# Designing a minibinder for an acyl-CoA thioester hydrolase

Our target is an acyl-CoA thioester hydrolase from Haloechinothrix.

Target sequence: MPHQYPIQLRRADMDAYGHVNNVVYLSYIDEARQDMLASATGGGDLGENVVVAKHAISYLSPLVYRPERVRVDTVVRHVGDSSFTLAHEVRDEDTSYCRVESVLVAFDAVAGVSRHITDAERSALAGLT

Starting binder: MNLEGKRVIIYQAPKGQDFPDELKDDEEYLEDQEDFPEEFKKQVRKALGIEDYNLIIKVKPLQ

A model of the two together, with the target as the first chain:
């Protein structure tokens, strides 16, 4: 079951053409990811001790300002030894506006290097596939 | 810039760090790079709060 995060569009999010600015989609994704990881890990190390290594963004349809919310749907696509991949979709009931695949690397902030994903973290991520 | 129908790939690492080893098997990372306009890179850095990051940005047509 995908994680769903509601997004309230803001006029400040729009470009000169009245569409959501291309880079603002990444801010929506960032909010959704932080919410998902906090929920899955109870606010543990995974939510605070990951770094983004890659975003792959597909711009599908322009999103025009409106008061009705859109949402970010997120699933875990893959869990590696020290990394995991999230698939995000910015959408409403009818239209997909943007898809983002993100690779995150688990990080040991004290040692300053990547680390293995723990068994507990792996189980939490598996529940989000 | 009109990115409709495009796939944009952003790799990022903090200044002074290498890109993570987890990218070494990423096929898109290994491809020849297409240079992307600095203005878009500035926008990405600002929007994500990563002004001090090394970025590689590639653009491809959507499949």
């Amino acid at each position: 079951m995908p994680h769903q995060y509601p997004i309230q569009l803001r006029r400040a999010d729009m470009d000169a053409y009245g569409h959501v600015n291309n880079v603002v989609y990444l801010s929506y994704i960032d909010e959704a990811r932080q919410d998902m990881l906090a929920s899955a890990t109870g606010g543990g190390d995974l939510g605070e001790n990951v770094v983004v290594a890659k975003h792959a963004i597909s711009y599908l349809s322009p999103l025009v300002y409106r008061p009705e919310r859109v949402r970010v749907d997120t699933v875990v696509r893959h869990v590696g030894d020290s990394s995991f991949t999230l698939a995000h979709e910015v959408r409403d009931e009818d239209t997909s506006y943007c898809r983002v695949e993100s690779v995150l690397v688990a990080f040991d902030a004290v040692a300053g290097v990547s680390r293995h994903i723990t068994d507990a973290e792996r189980s939490a991520l598996a529940g989000l596939t | 810039m009109n990115l409709e129908g495009k796939r944009v790939i952003i790799y990022q690492a903090p200044k002074g760090q290498d890109f993570p080893d987890e990218l070494k098997d990423d096929e898109e990372y290994l491809e020849d790079q297409e240079d992307f306009p600095e203005e878009f890179k500035k926008q990405v850095r600002k929007a994500l709060g990563i002004e001090d990051y090394n970025l590689i940005i590639k653009v491809k047509p959507l499949q």

All structures and binding effects here are model predictions, so experiments could tell a different story.

## 1. E22Q+L62F

Our first mutant, E22Q+L62F, is predicted to bind worse than the starting binder, our initial reference. In a binder loop, Glu22 rests against target Ser83 and Val105, whereas glutamine keeps only Val105. Binder Phe62 retains target Ser58 and also reaches Leu60, but that added contact does not rescue the pair.

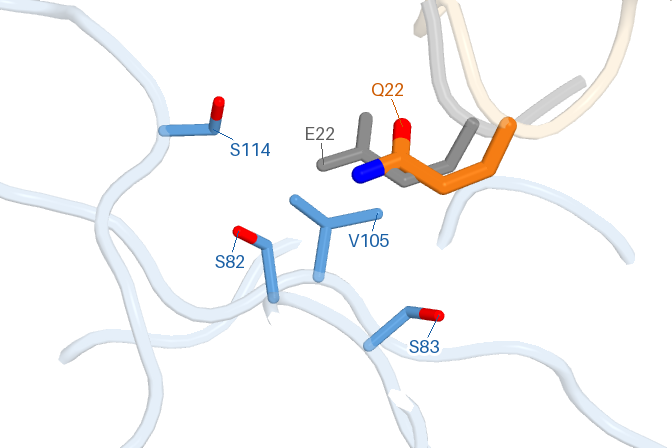
E22Q, with the old side chain gray, the new one orange, and target Ser82, Ser83, Val105 and Ser114 blue. Here and below, any dashes link polar atoms that lie close in one sampled model; the text counts only contacts that most of the models share.

## 2. L3E+L48F

The calculation disfavors L3E+L48F. Binder loop position 3 still touches target Asn22 and Tyr59, and helix position 48 still meets target Leu26. With the partners unchanged, the contacts don't explain the decline.

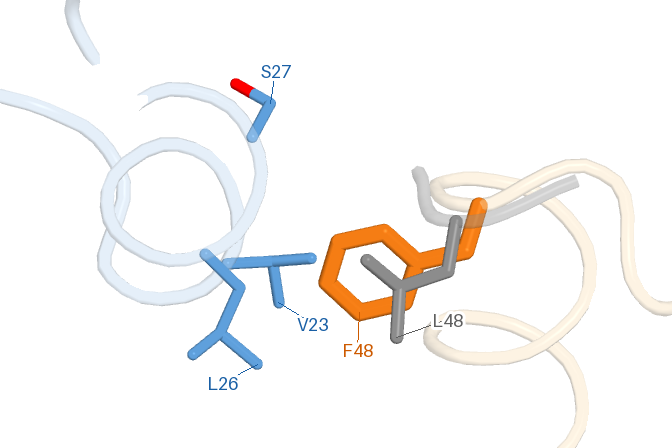
L48F beside target Val23, Leu26 and Ser27.

## 3. I10Q+L23Y

I10Q+L23Y is predicted to be harmful. On the binder's first strand, Gln10 keeps the backbone hydrogen bond to target His55 but loses isoleucine's packing against Ile57. Binder Tyr23 adds hydrogen bonds to the target backbone at Ala53 and Lys54. Lost nonpolar packing, here and at binder Ile9 and Pro20, may outweigh those bonds.

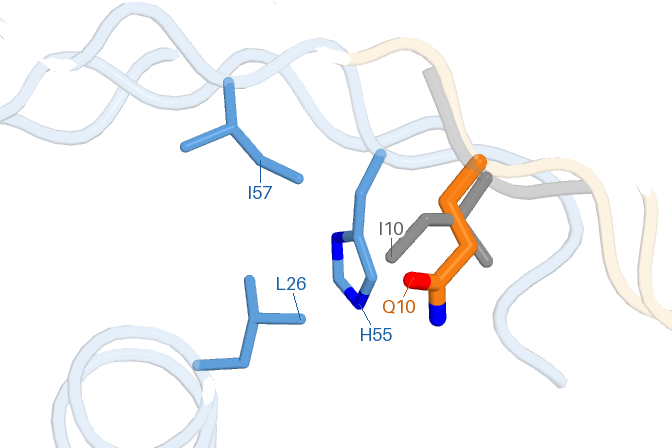
I10Q with target Leu26, His55 and Ile57.

## 4. M1Y+E28W

We get weaker predicted binding from M1Y+E28W. The binder's first residue bonds to target Asn22 through its backbone either way. Binder loop residue Glu28, however, forms a salt bridge with target Lys54, while tryptophan finds no lasting partner. Losing that charge pair is a plausible cause.

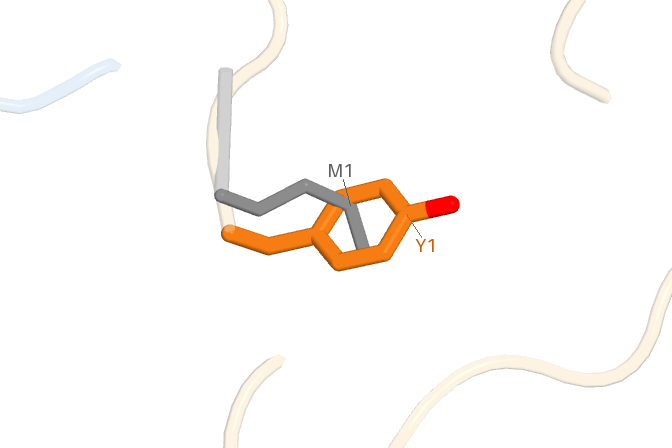
M1Y, with no target residue near enough to draw.

## 5. G5E+K6I

G5E+K6I is disfavored by the calculation. Binder Gly5 and Lys6 begin the first strand with backbone hydrogen bonds to target Tyr59. Both bonds disappear, Glu5 leans on target Leu60 instead, and binder Met1 and Leu3 lose their contacts. This suggests that side-chain substitutions can unfasten backbone pairing.

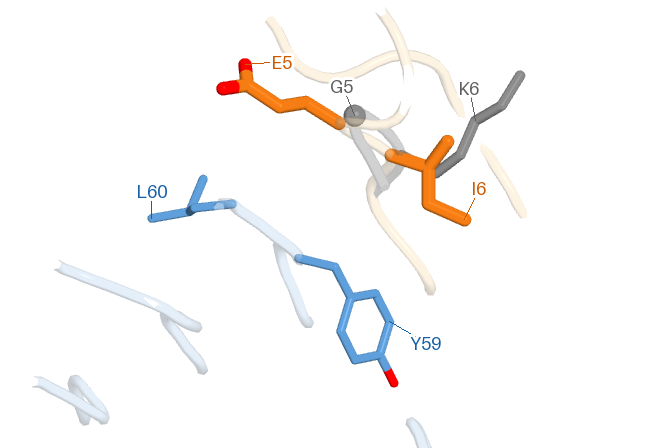
G5E and K6I near target Tyr59 and Leu60.

## 6. I10F+D26N

I10F+D26N is predicted to bind much worse. Binder Phe10 preserves the strand pairing and extends its packing from target Ile57 to Leu26 and His55. In the binder loop, Asn26 resembles aspartate in shape but lacks its charge, and the salt bridge to target Lys54 goes. I suspect that loss, although the bulky ring may contribute.

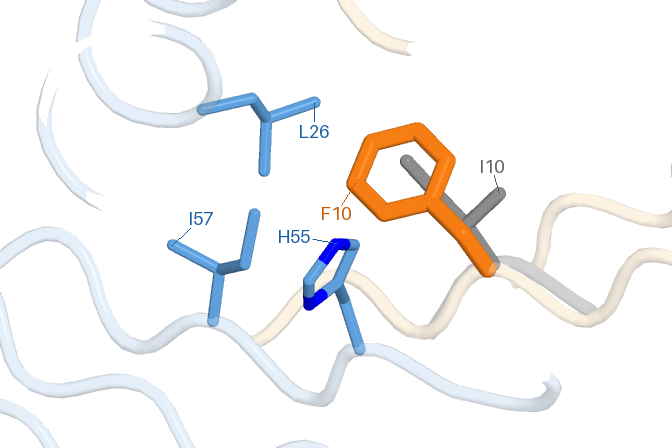
I10F among target Leu26, His55 and Ile57.

## 7. K6R+D26L

The calculation strongly disfavors K6R+D26L. Binder Arg6 conserves both the positive charge and the backbone bond to target Tyr59. Binder Leu26 gives up the packing and salt bridge with target Lys54. With so mild a partner substitution, suspicion again falls on removing Asp26.

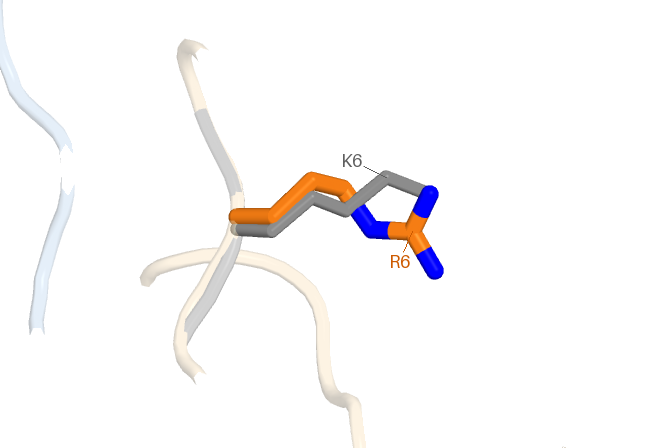
K6R, with no target residue within drawing distance.

## 8. M1N+I10E

M1N+I10E is predicted to bind worse. Binder Asn1 hydrogen-bonds to target Asp15 and Val20 as well as Asn22. Binder Glu10 keeps its contacts with target His55 and Ile57, while binder Phe40 leaves target Val23. A carboxylate beside a nonpolar side chain may be costly even when the contact survives.

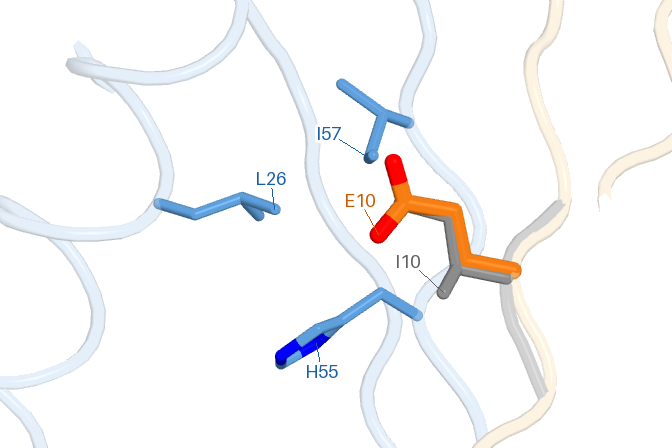
I10E next to target Leu26, His55 and Ile57.

## 9. E22K+D26F

E22K+D26F is predicted to be very harmful. Binder Lys22 holds target Ser83 but releases Val105, and binder Phe26 loses touch with target Lys54. Amide, aliphatic and aromatic replacements for Asp26 have now all accompanied large declines, which points toward its negative charge.

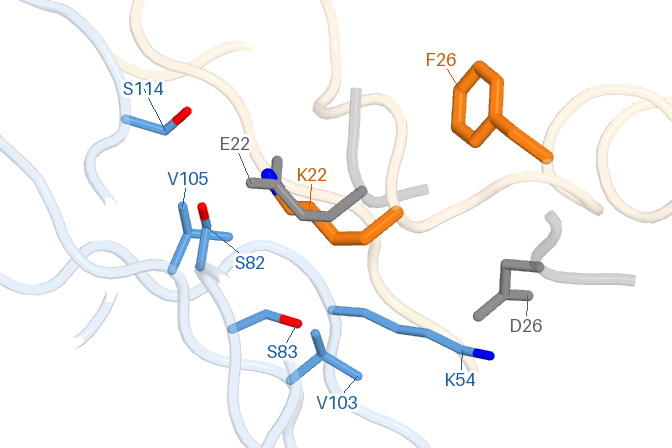
E22K and D26F, with target residues including Lys54, Ser83 and Val105.

## 10. G5R+E22K

G5R+E22K is predicted to be harmless but brings no gain, so the starting binder remains our reference. Binder Arg5 keeps glycine's backbone bond to target Tyr59, and binder Lys22 meets target Ser83 and Val103 in place of Ser83 and Val105. Since E22K is tolerated here, D26F looks like the main liability in the previous mutant.

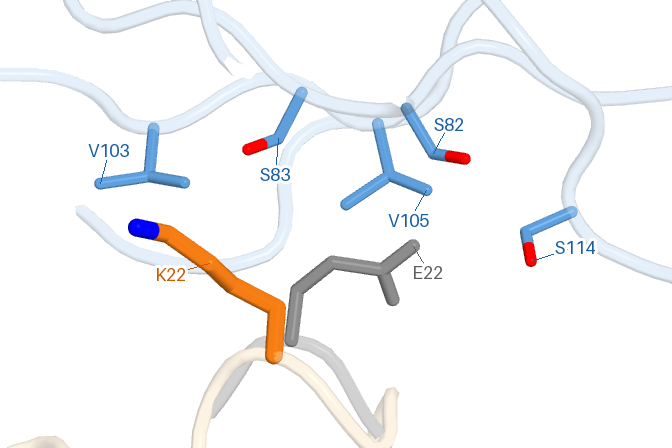
E22K near target Ser83, Val103 and Val105.

## 11. I9S+Q12L

I9S+Q12L is predicted to bind better and becomes the reference. Both substitutions lie on the binder's first strand. Leu12 keeps glutamine's backbone bond to target Ala53 and extends its packing from Val52 and Ala53 to Lys54. Ser9 only grazes target Lys54, where isoleucine had packed, and binder Ile10 slips off target Ile57. Leucine may suit the lysine's hydrocarbon stem, but we cannot credit either substitution alone.

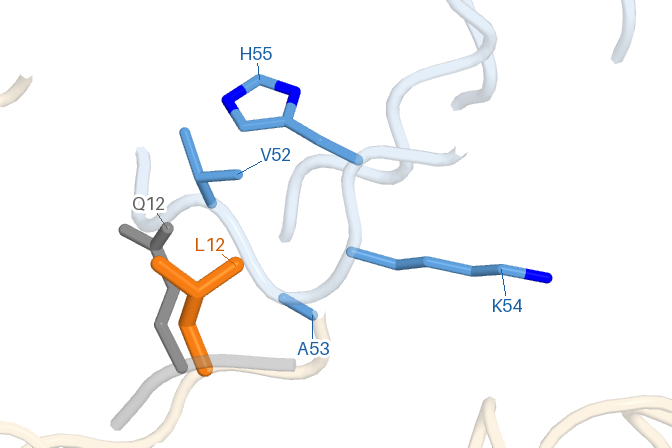
Q12L alongside target Val52, Ala53, Lys54 and His55.

## 12. E22Y+L23E

Against the new reference, E22Y+L23E is disfavored by the calculation. Binder position 22 shifts from target Ser83 to Ala53 and Lys54, with tyrosine bonding to the Ala53 backbone. Binder position 23 loses its already faint contacts. Notice that binder Asp26, though unchanged, loses its salt bridge to target Lys54, so the harm may be indirect.

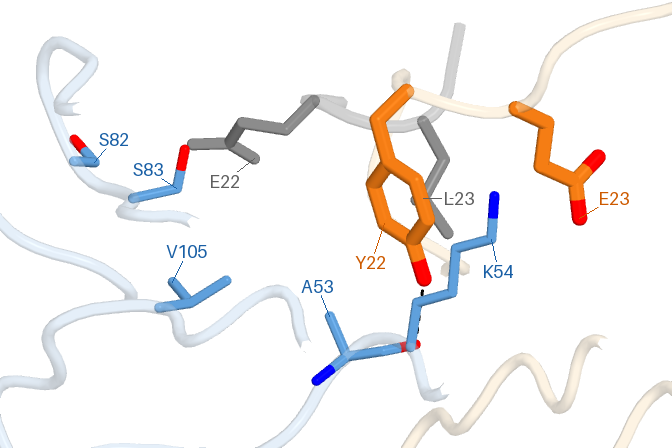
E22Y and L23E, with target Ala53, Lys54, Ser83 and Val105.

## 13. L12Y+E22N

L12Y+E22N leaves predicted binding about the same, and we keep the reference. Binder Tyr12 retains leucine's contacts and adds packing and a hydrogen bond with target His55. Binder Asn22 merely brushes target Ser83, where glutamate had rested. Gains and losses may cancel, or both may matter little.

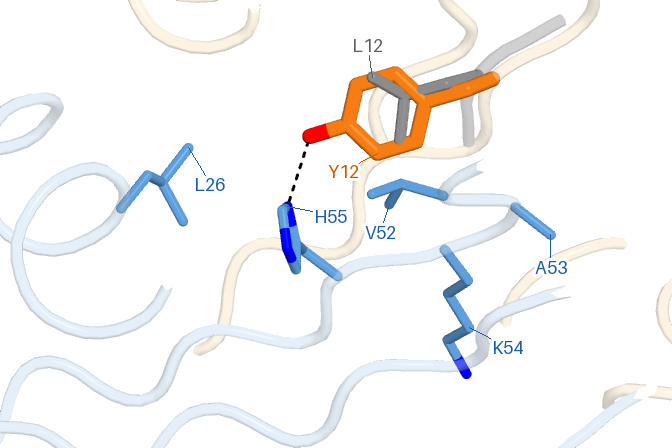
L12Y with target Leu26 and Val52 through His55.

## 14. A47E+I57V

A47E+I57V is favored by the calculation, and we carry both substitutions forward. On the binder helix, Ala47 hardly reaches target Val23 and Ser27. The longer glutamate lies against target Val23, Val24 and Ser27, and hydrogen-bonds to that serine. Binder position 57, on the second strand, has no stable target contact before or after. Glu47 is thus the likelier contributor, though it is not tested alone.

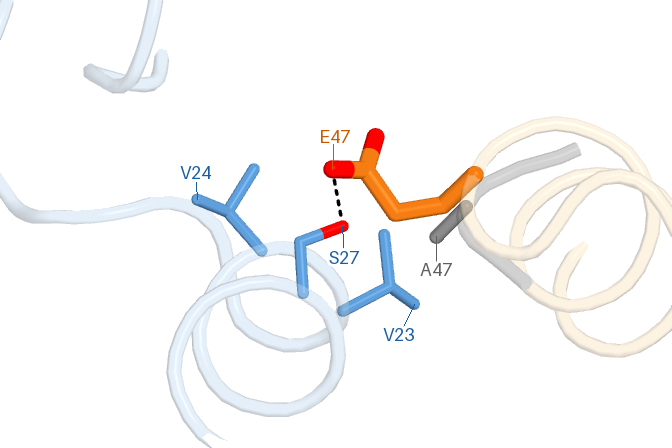
A47E facing target Val23, Val24 and Ser27.

## 15. I10L+Y11Q

I10L+Y11Q is predicted to bind far worse than this updated reference. Binder Leu10 keeps its backbone bond and gains packing against target His55 and Ile57. But Gln11 loses the tyrosine's contact with target Lys54, and binder Asp26 stops packing there too. Perhaps the aromatic ring helps hold that lysine among its partners.

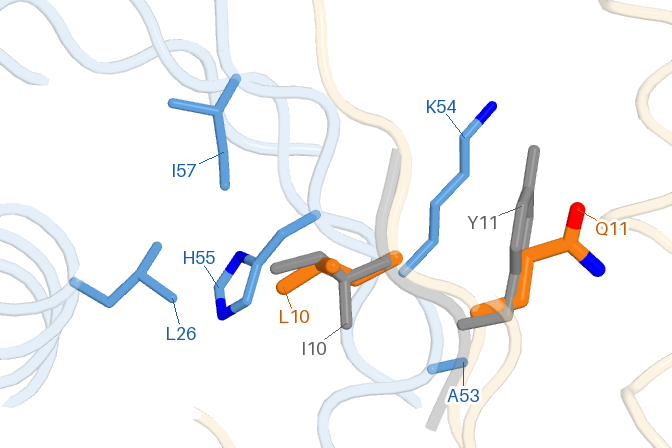
I10L and Y11Q, with target Ala53, Lys54, His55 and Ile57.

## 16. K6Y+D21E

The calculation is indifferent to K6Y+D21E, so the reference stands. Binder Tyr6 makes the same backbone bond to target Tyr59 as lysine does. Binder loop position 21 has no persistent target contact with either acidic side chain.

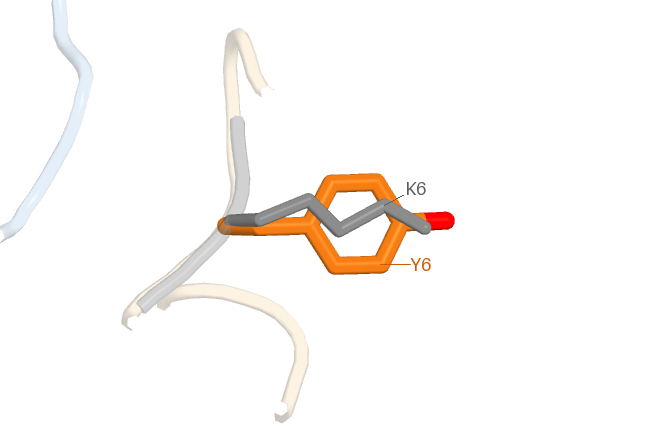
K6Y, with no target residue close enough to appear.

## 17. L3P+E22F

L3P+E22F is predicted to be harmful and is not kept. Binder Pro3 still touches target Asn22 and Tyr59, and binder Phe22 adds target Val103 to Ser83 and Val105. Meanwhile, binder Met1 loses its bond to target Asn22, and binder Gln43 leaves target Val23. Proline's restricted backbone may unsettle the binder's N-terminus, but the pair leaves the cause open.

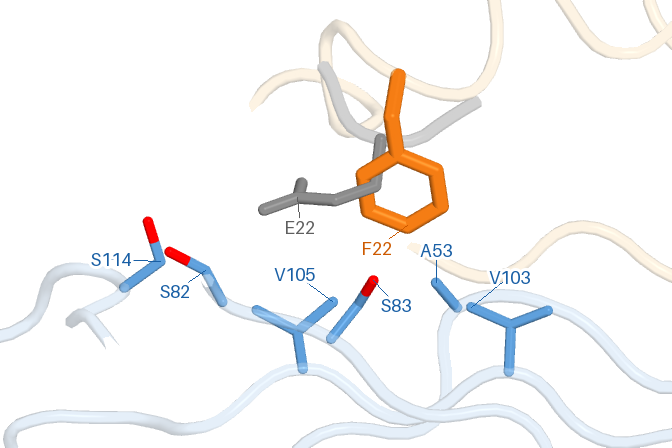
E22F beside target Ser83, Val103 and Val105.

## What this target wants from a binder

The best design carries I9S+Q12L+A47E+I57V. It is predicted to bind far better than the start, and its interface is modelled with confidence.

Final binder: MNLEGKRVSIYLAPKGQDFPDELKDDEEYLEDQEDFPEEFKKQVRKELGIEDYNLIVKVKPLQ

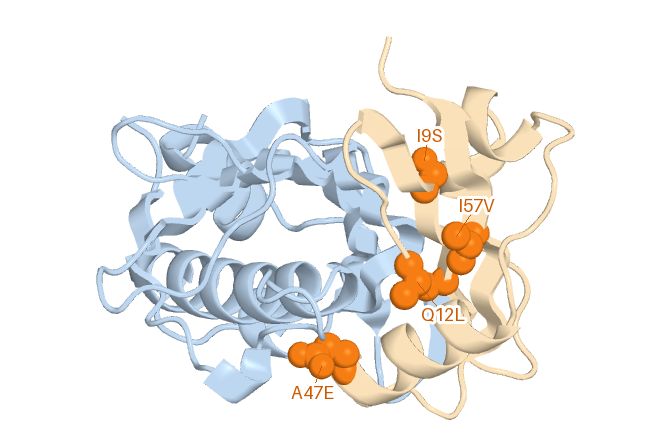
The final complex, with the target pale blue, the binder pale orange and the substituted side chains as orange spheres.

So what do the predictions favor? First, a binder strand whose backbone, at positions 5, 6, 8, 10 and 12, pairs with target Tyr59, Ile57, His55 and Ala53. Side chains at binder positions 5 and 6 can vary when that pairing survives. Leucine or tyrosine suits position 12, and isoleucine remains the safest choice at 10.

Second, they favor surrounding target Lys54 with acidic binder residues at 26 and 28, plus packing from Tyr11 and Leu12.

Third, they favor a binder helix that covers target Val23 and Leu26 with nonpolar Phe40, Val44 and Leu48, while Glu47 reaches target Ser27 with a hydrogen bond.

The predictions argue against removing binder Asp26 or Tyr11, disturbing the salt bridges to target Lys54, or loosening the strand and N-terminus. In these mutants, extra contacts elsewhere do not make up for such losses.